Nanobody variants against the transcriptional regulator MntR

Target, MntR from Alphaproteobacteria: MKKTRFSSPKYFKLSKKQNANEILEDYVEAIEEISKDKKDVKNIDLSKYFGVSKATINKNIKRLIKAKLVTSEKYKSIHLTSNGKTLALDSNVRHEIVFKFLRKIGVPKKIAEEDSEGMEHHISSYTLKIMKSLI

Starting nanobody, numbered sequentially along the chain: EVQLVESGGGLVQPGGSLTLSCAASGSIAGFNVLAWYRQAPGKKRELVAGISIFESTNYMDSVKGRFTISRDNAKNSVYLQMNSLRAEDTAVYYCTAIRLPKGTGLSEQYWGQGTLVTVSS

This is the structural model for those sequences.
Amino acid sequence: MKKTRFSSPKYFKLSKKQNANEILEDYVEAIEEISKDKKDVKNIDLSKYFGVSKATINKNIKRLIKAKLVTSEKYKSIHLTSNGKTLALDSNVRHEIVFKFLRKIGVPKKIAEEDSEGMEHHISSYTLKIMKSLI
Amino acid sequence: EVQLVESGGGLVQPGGSLTLSCAASGSIAGFNVLAWYRQAPGKKRELVAGISIFESTNYMDSVKGRFTISRDNAKNSVYLQMNSLRAEDTAVYYCTAIRLPKGTGLSEQYWGQGTLVTVSS
């Protein structure tokens, strides 16, 4: 296995290999969060939230529908199913664990926020459990 | 396929306590979330409490401080301790578990049959 490679396609493919479930979790988290402030969550809201094209959002919403985590209604309103709402209970925990752990080991707040966002999708549940136990 | 069986429901007076149990037919260690829902007659099913694989808990506002969810992976069981019960807590309570099987892009959610809790004088 090659080490110390940045921008390598193999490095991004490894990261992408973990993405199938992470995309489901991230979108469920985003929909739940936006729904606290908005009655109807729409593709444009998610496009703004993730900073990606509406085409990418449409693709990922189809994945969420297939996973039975959301429904998409007339006028493009997106709603969590019972499954989605249940899964959403797990969503914010990953970010919070990484952030609090980084803060505990002395990382300044701004850097910890940026690093937790970059790390939370690349850490196993096993490691996250250990991180949680140390905060 | 995992089967979930609730028990511990019954008739209790206001202010009383009950412990609901949910026994799984297989390992619960790999489930992302275990949760309790309830459904009162004529009402939609609502989430009561959930516990993540990381043991973080969430509660609906009306039960915070009164209900406690816990999980025992060794016994493949999840529990709901209900204290200071009120008439409004009367409902059928359902255990549920959800997981994201690795590499499938699918979710799997399992539901129990329910156990009736009646809070009445």

All structures and binding outcomes here come from predicting and scoring the complex, not from measurement.

Variant 1. Glu55→Trp replaces a CDR2 residue of the binder that only grazes target Lys132. The variant is far inferior to its parent, the starting nanobody, by the score. The model finds no reliable binding pose. So slight a contact explains little, though the bulky indole may fit poorly, or the lost negative charge may have complemented the lysine.

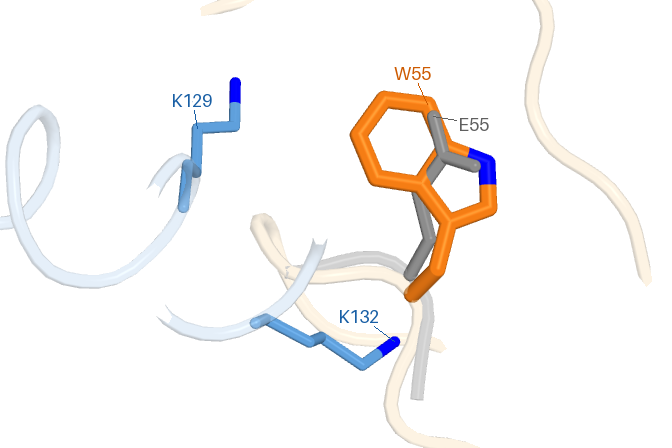
Glu55→Trp laid onto the parent's pose, with the old side chain in gray, the new one in orange, and target Lys129 and Lys132 in blue. Dashes in these pictures mark polar contacts in a single prediction; only those that persist from model to model count as bonds in the text.

Variant 2. Phe54→Glu changes a CDR2 residue that lies against target Asp90, Val93, Arg94, Ile97, Ser125, Leu128 and Lys129, with a backbone hydrogen bond to Lys132. The mutation is expected to reduce affinity sharply. No dependable complex emerges, probably because a carboxylate is a poor substitute for a ring that covers nonpolar side chains and sits beside an aspartate.

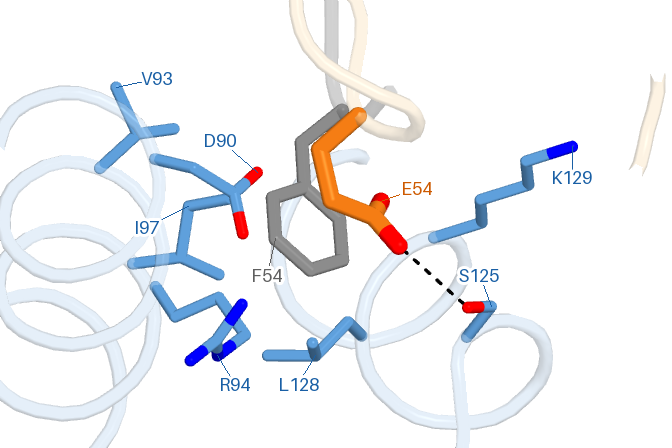
Phe54→Glu among target residues including Asp90, Val93, Arg94, Ile97 and Leu128.

Variant 3. Leu100→Thr shortens a CDR3 residue that touches target Asn21, Leu24, Glu25 and Leu87 and hydrogen-bonds to Asn21 through its backbone. By the model, this nanobody is much less likely to bind. Its placement is uncertain; a small, polar, β-branched side chain presumably cannot cover the two target leucines as well.

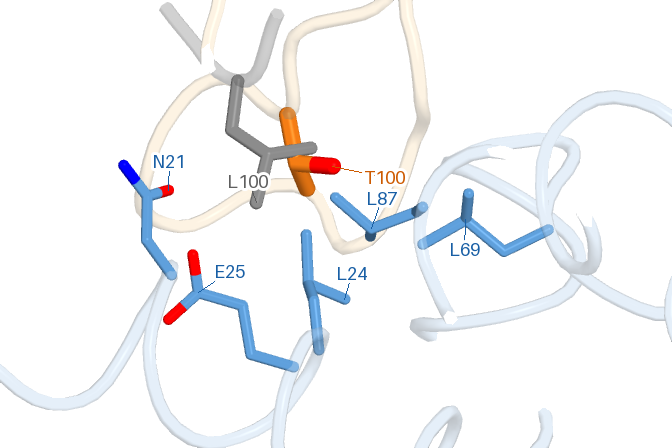
Leu100→Thr laid onto the parent's pose, near target Asn21, Leu24, Glu25 and Leu87.

Variant 4. Gln109→Asp alters a CDR3 residue that rests on target Asn83 and Thr86, hydrogen-bonding to the Asn83 backbone and to Thr86. The change is expected to hurt badly. The model cannot settle on a pose, plausibly because aspartate is shorter and its side chain cannot donate hydrogen bonds as the amide does.

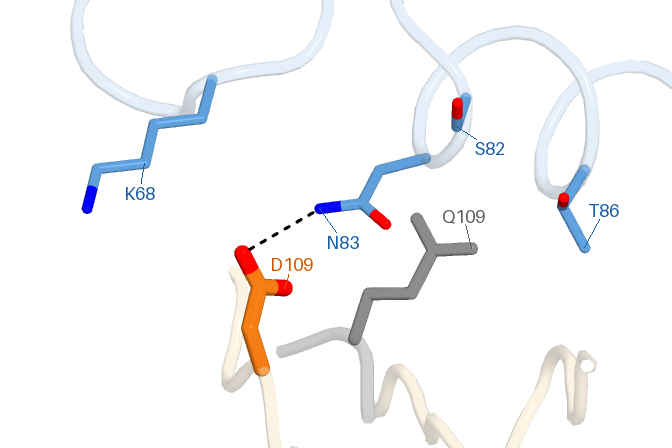
Gln109→Asp beside target Lys68, Ser82, Asn83 and Thr86.

Variant 5. Asn58→Asp + Leu100→Tyr changes two binder loops. Asn58 in CDR2 touches target Leu89 and hydrogen-bonds to its backbone, while Leu100 covers the patch around target Leu24 and Leu87. The score ranks the pair as far inferior to the parent. No trustworthy pose results, and neither mutation is isolated. The added charge, the larger ring or both could be responsible.

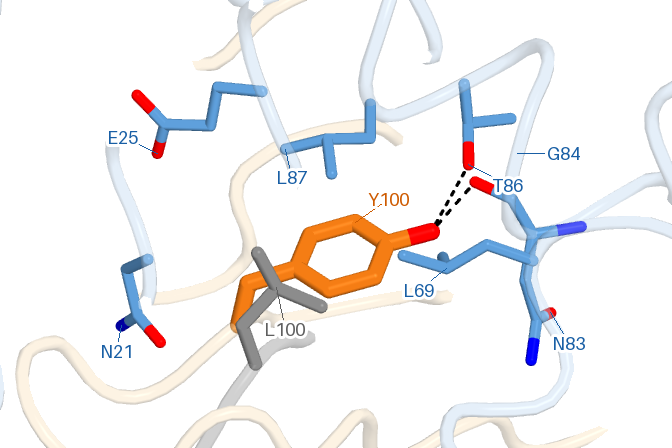
Leu100→Tyr with target residues including Asn21, Glu25, Leu69 and Leu87.

Variant 6. Ile53→Gln + Ile98→Phe replaces a CDR2 residue that skims target Lys129 and a CDR3 residue lying on target Asn83, Thr86 and Leu87. The pair is expected to enhance affinity and becomes the parent. The nanobody shifts on the target: Phe98 meets target Leu69 and Asn83, and Gln53 brushes target Asp90 and Ser125. Binder Ser52 and the Phe54 backbone gain hydrogen bonds to target Asp90, and framework Leu47 reaches target Ser82. In exchange, binder Val33 leaves target Leu89 and Asp90, and binder Tyr37 loses its hydrogen bond to target Thr86. The ring's nonpolar contact and the new bonds may outweigh these losses, but the credit cannot be divided between the mutations.

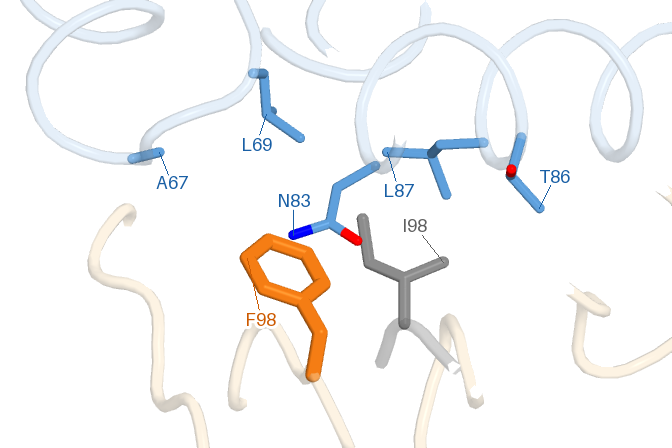
Ile98→Phe near target Ala67, Leu69, Asn83, Thr86 and Leu87.

Variant 7. Pro101→Leu replaces a CDR3 proline whose backbone hydrogen-bonds to target Asn21. This variant is superior by the score and is carried forward. Leu101 has only a glancing contact with that asparagine, while binder Ser56 gains one with target Asp90. These contacts do not explain the gain; removing proline's backbone constraint may let the loop settle more comfortably.

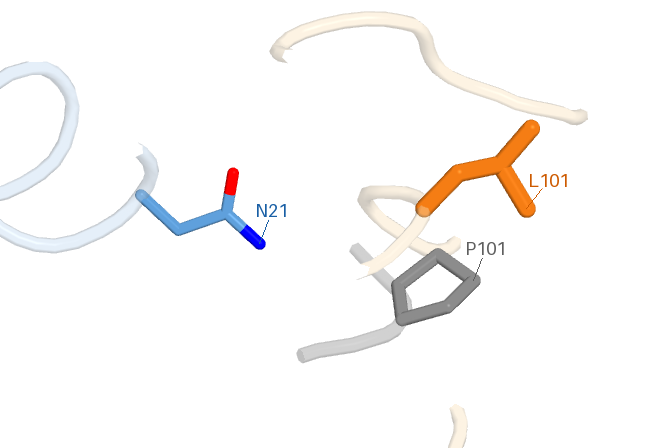
Pro101→Leu next to target Asn21.

Variant 8. Ser56→Tyr + Ser107→Asp replaces two binder serines. The first, in CDR2, touches target Leu89 and Asp90; the second, in CDR3, sits against target Ala67 and hydrogen-bonds to its backbone. Together they are expected to reduce affinity greatly. Tyr56 contacts target Leu89 and Val93, and binder Tyr37 gains a hydrogen bond to target Ser82. Asp107 forms a salt bridge with target Lys68 but loses the bond to Ala67. That lost bond or the bulk at position 56 may cost more than the new contacts return.

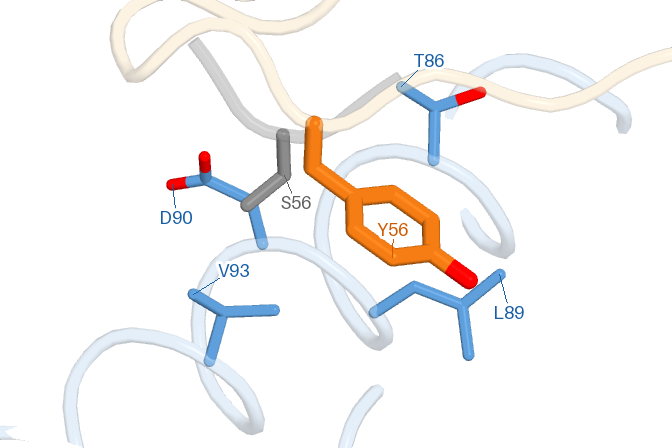
Ser56→Tyr beside target Thr86, Leu89, Asp90 and Val93.

Variant 9. Phe54→Leu removes the binder ring that now contacts target Asp90, Arg94, Ser124, Ser125 and Leu128. The score is essentially level, and the parent stays. Leu54 touches target Asp90, Val93, Arg94 and Leu128, with a backbone hydrogen bond to Asp90. Among other adjustments, binder Tyr37 and Gly105 gain hydrogen bonds to target Ser82 and Asn21, respectively. Set against the glutamate in variant 2, this suggests that position 54 needs hydrophobic bulk but not necessarily a ring.

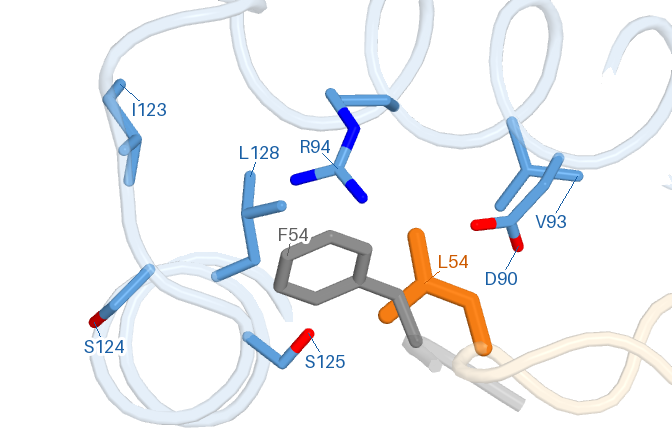
Phe54→Leu among target residues including Asp90, Val93, Arg94, Ser125 and Leu128.

Variant 10. Ser56→Ala removes the hydroxyl from a binder residue touching target Leu89 and Asp90. The model rates this nanobody more likely to bind, and it becomes the parent. Ala56 keeps only the Leu89 contact. Elsewhere, binder Asn32 meets target Leu87, and binder Asn58 hydrogen-bonds to target Thr86. A methyl group probably suits the neighboring leucine better than a hydroxyl with no hydrogen-bond partner on the target.

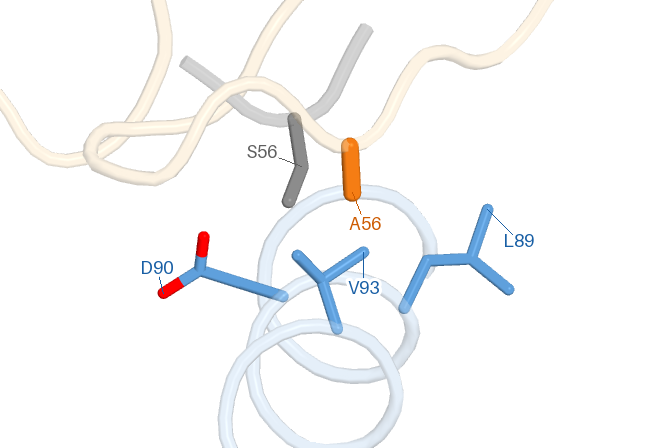
Ser56→Ala near target Leu89, Asp90 and Val93.

Variant 11. Asn32→Asp + Gly50→Val changes a CDR1 residue resting on target Leu87 and a CDR2 glycine that scarcely reaches target Thr86. The combination is expected to hurt substantially. Both positions keep those contacts, and CDR3 gains others with target Leu87 and Asn21. However, binder Leu47, Ala56 and Asn58 lose their packing against target Ser82, Leu89 and Lys85, respectively. Valine may disturb CDR2, or the new charge may sit poorly against a leucine; the pair does not separate these possibilities.

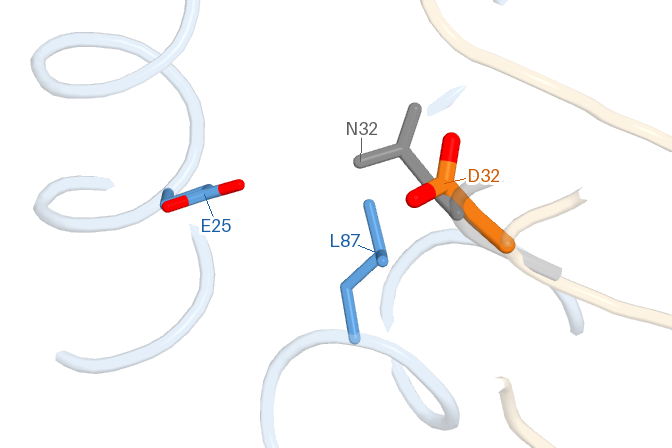
Asn32→Asp beside target Glu25 and Leu87.

Variant 12. Ser52→Asp + Glu55→Ile alters two CDR2 residues near target Asp90: the serine touches and hydrogen-bonds to it, while the glutamate only grazes it. The result is far inferior by the score. No credible pose is found. Replacing a hydrogen-bond donor with a like charge beside Asp90 is a likely cause, but losing Glu55 may also matter, as variant 1 suggests.

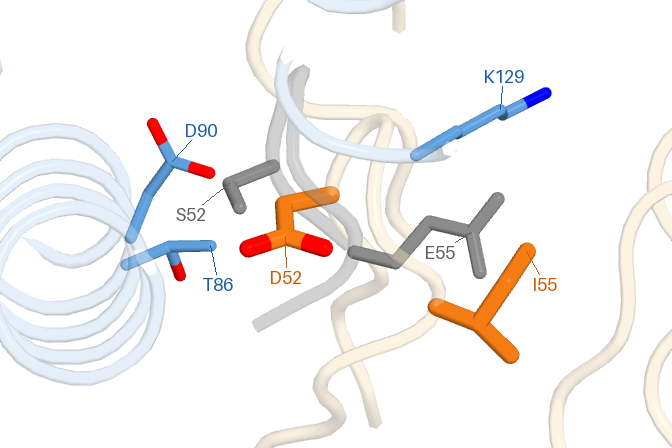
Ser52→Asp + Glu55→Ile with target Thr86, Asp90 and Lys129.

Variant 13. Phe98→Tyr + Gly103→Tyr modifies CDR3, where the phenylalanine lies on target Leu69 and Asn83 and the glycine skims target Lys17 and Asn21. Expected affinity is about the same, so the parent is kept. Tyr98 preserves the ring's contacts and adds a hydrogen bond to the target Ala67 backbone, while Tyr103 only brushes target Asn19 and Asn21. The new bond may merely repay the cost of stripping water from the hydroxyl, although the two mutations could also offset each other.

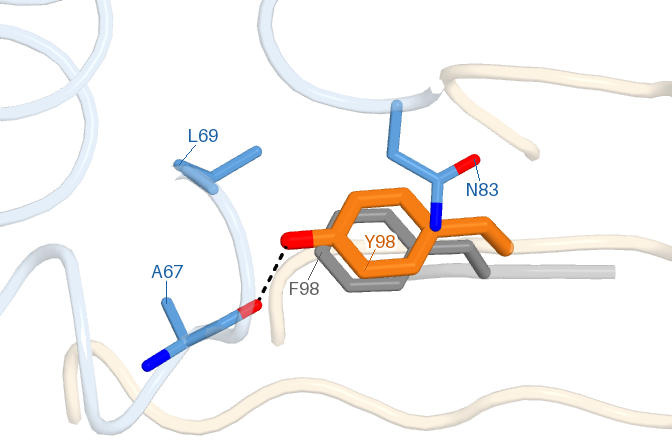
Phe98→Tyr near target Ala67, Leu69 and Asn83.

Variant 14. Phe98→Pro takes the same binder ring away from target Leu69 and Asn83. Binding becomes far less likely, by the model. The nanobody has no well-defined position on the target. Proline lacks the ring's reach and has no backbone NH, so it may both leave a gap and distort the base of CDR3.

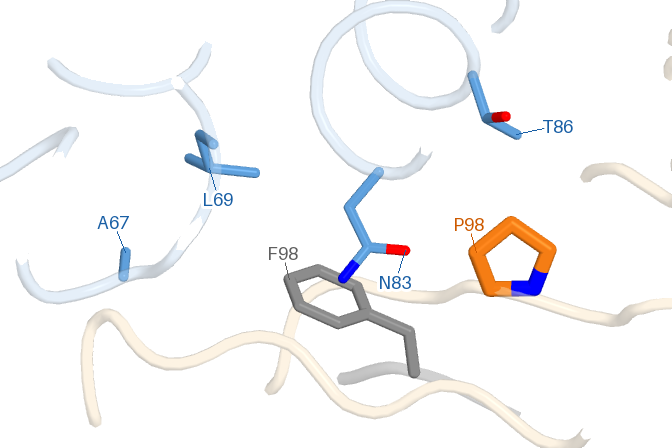
Phe98→Pro beside target Ala67, Leu69, Asn83 and Thr86.

Variant 15. Ser107→Leu replaces the binder serine that touches target Ala67 and hydrogen-bonds to its backbone. A large reduction in affinity is expected. Leu107 contacts target Ala67 and Lys68, but the hydrogen bond is gone. Binder Leu106 also leaves target Lys66, and binder Gln109 loses its bond to target Asn83. Consistent with variant 8, the small hydroxyl appears to hold this stretch of CDR3 in place.

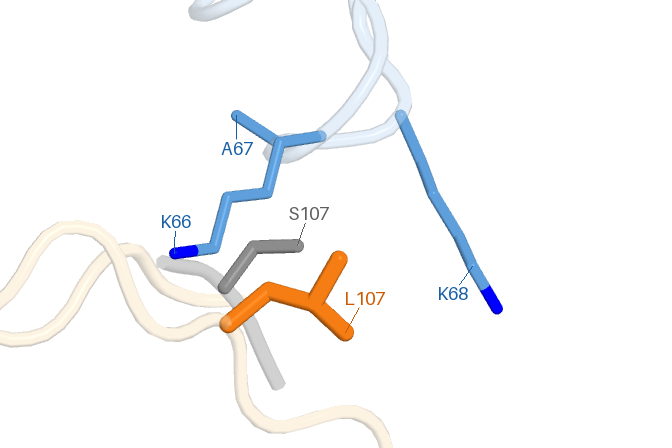
Ser107→Leu next to target Lys66, Ala67 and Lys68.

Variant 16. Phe54→Leu + Asn58→Leu changes two CDR2 residues. Phe54 contacts target Asp90, Arg94, Ser125 and Leu128, while Asn58 touches target Lys85 and hydrogen-bonds to Thr86. The variant is comparable by the score, and the parent stands. Leu54 keeps the backbone hydrogen bond to target Asp90 and covers a similar patch, now including Val93 and Lys129. Leu58 retains only the Lys85 contact, and binder Leu100 no longer rests on target Asn21. Since Phe54→Leu alone is neutral in an earlier parent, the bond to target Thr86 seems dispensable.

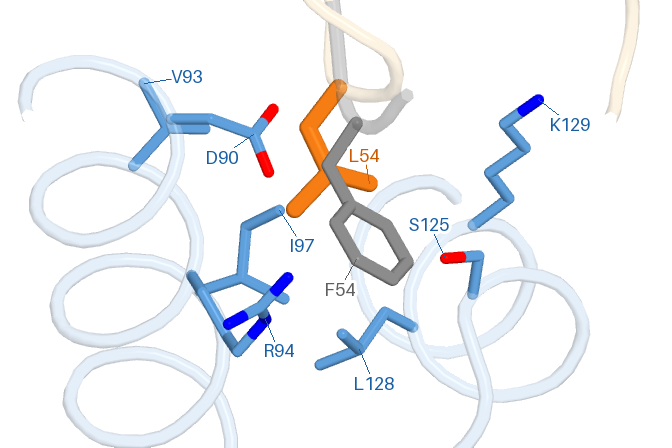
Phe54→Leu with target residues including Asp90, Val93, Arg94, Leu128 and Lys129.

The best design is variant 10, which carries Ile53→Gln + Ser56→Ala + Ile98→Phe + Pro101→Leu. It is far superior to the starting nanobody by the score, and its interface is predicted with confidence.

Final nanobody: EVQLVESGGGLVQPGGSLTLSCAASGSIAGFNVLAWYRQAPGKKRELVAGISQFEATNYMDSVKGRFTISRDNAKNSVYLQMNSLRAEDTAVYYCTAFRLLKGTGLSEQYWGQGTLVTVSS

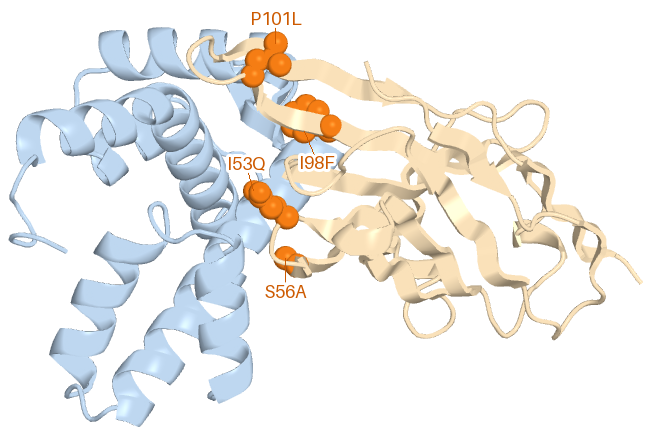
The final complex, with MntR in pale blue, the nanobody in pale orange, and the side chains that differ from the start as orange spheres.

The predictions favor a binder that engages MntR mainly through CDR2 and CDR3. In CDR2, they favor a sizable hydrophobic residue, Phe or Leu, at position 54 against target Arg94 and Leu128. Target Asp90 takes hydrogen bonds from that residue's backbone and from binder Ser52, while a small nonpolar Ala56 suits target Leu89. Binder position 58 appears to accept Asn or Leu.

In CDR3, the model favors an aromatic ring at position 98 against target Leu69 and Asn83, Ser107 bonded to the target Ala67 backbone, and Gln109 bonded to target Asn83. Leucine is preferred to proline at binder position 101, and to threonine at 100, though the latter comparison is made only in the starting design.

The predictions argue against acidic residues at binder positions 54 and 109, tryptophan at 55, proline at 98 and leucine at 107. Aspartate at 32, 52, 58 or 107 also warrants caution, as do Val50, Ile55, Tyr56 and Tyr100, but each appears only in a double mutant, so its own share of the predicted loss is unknown.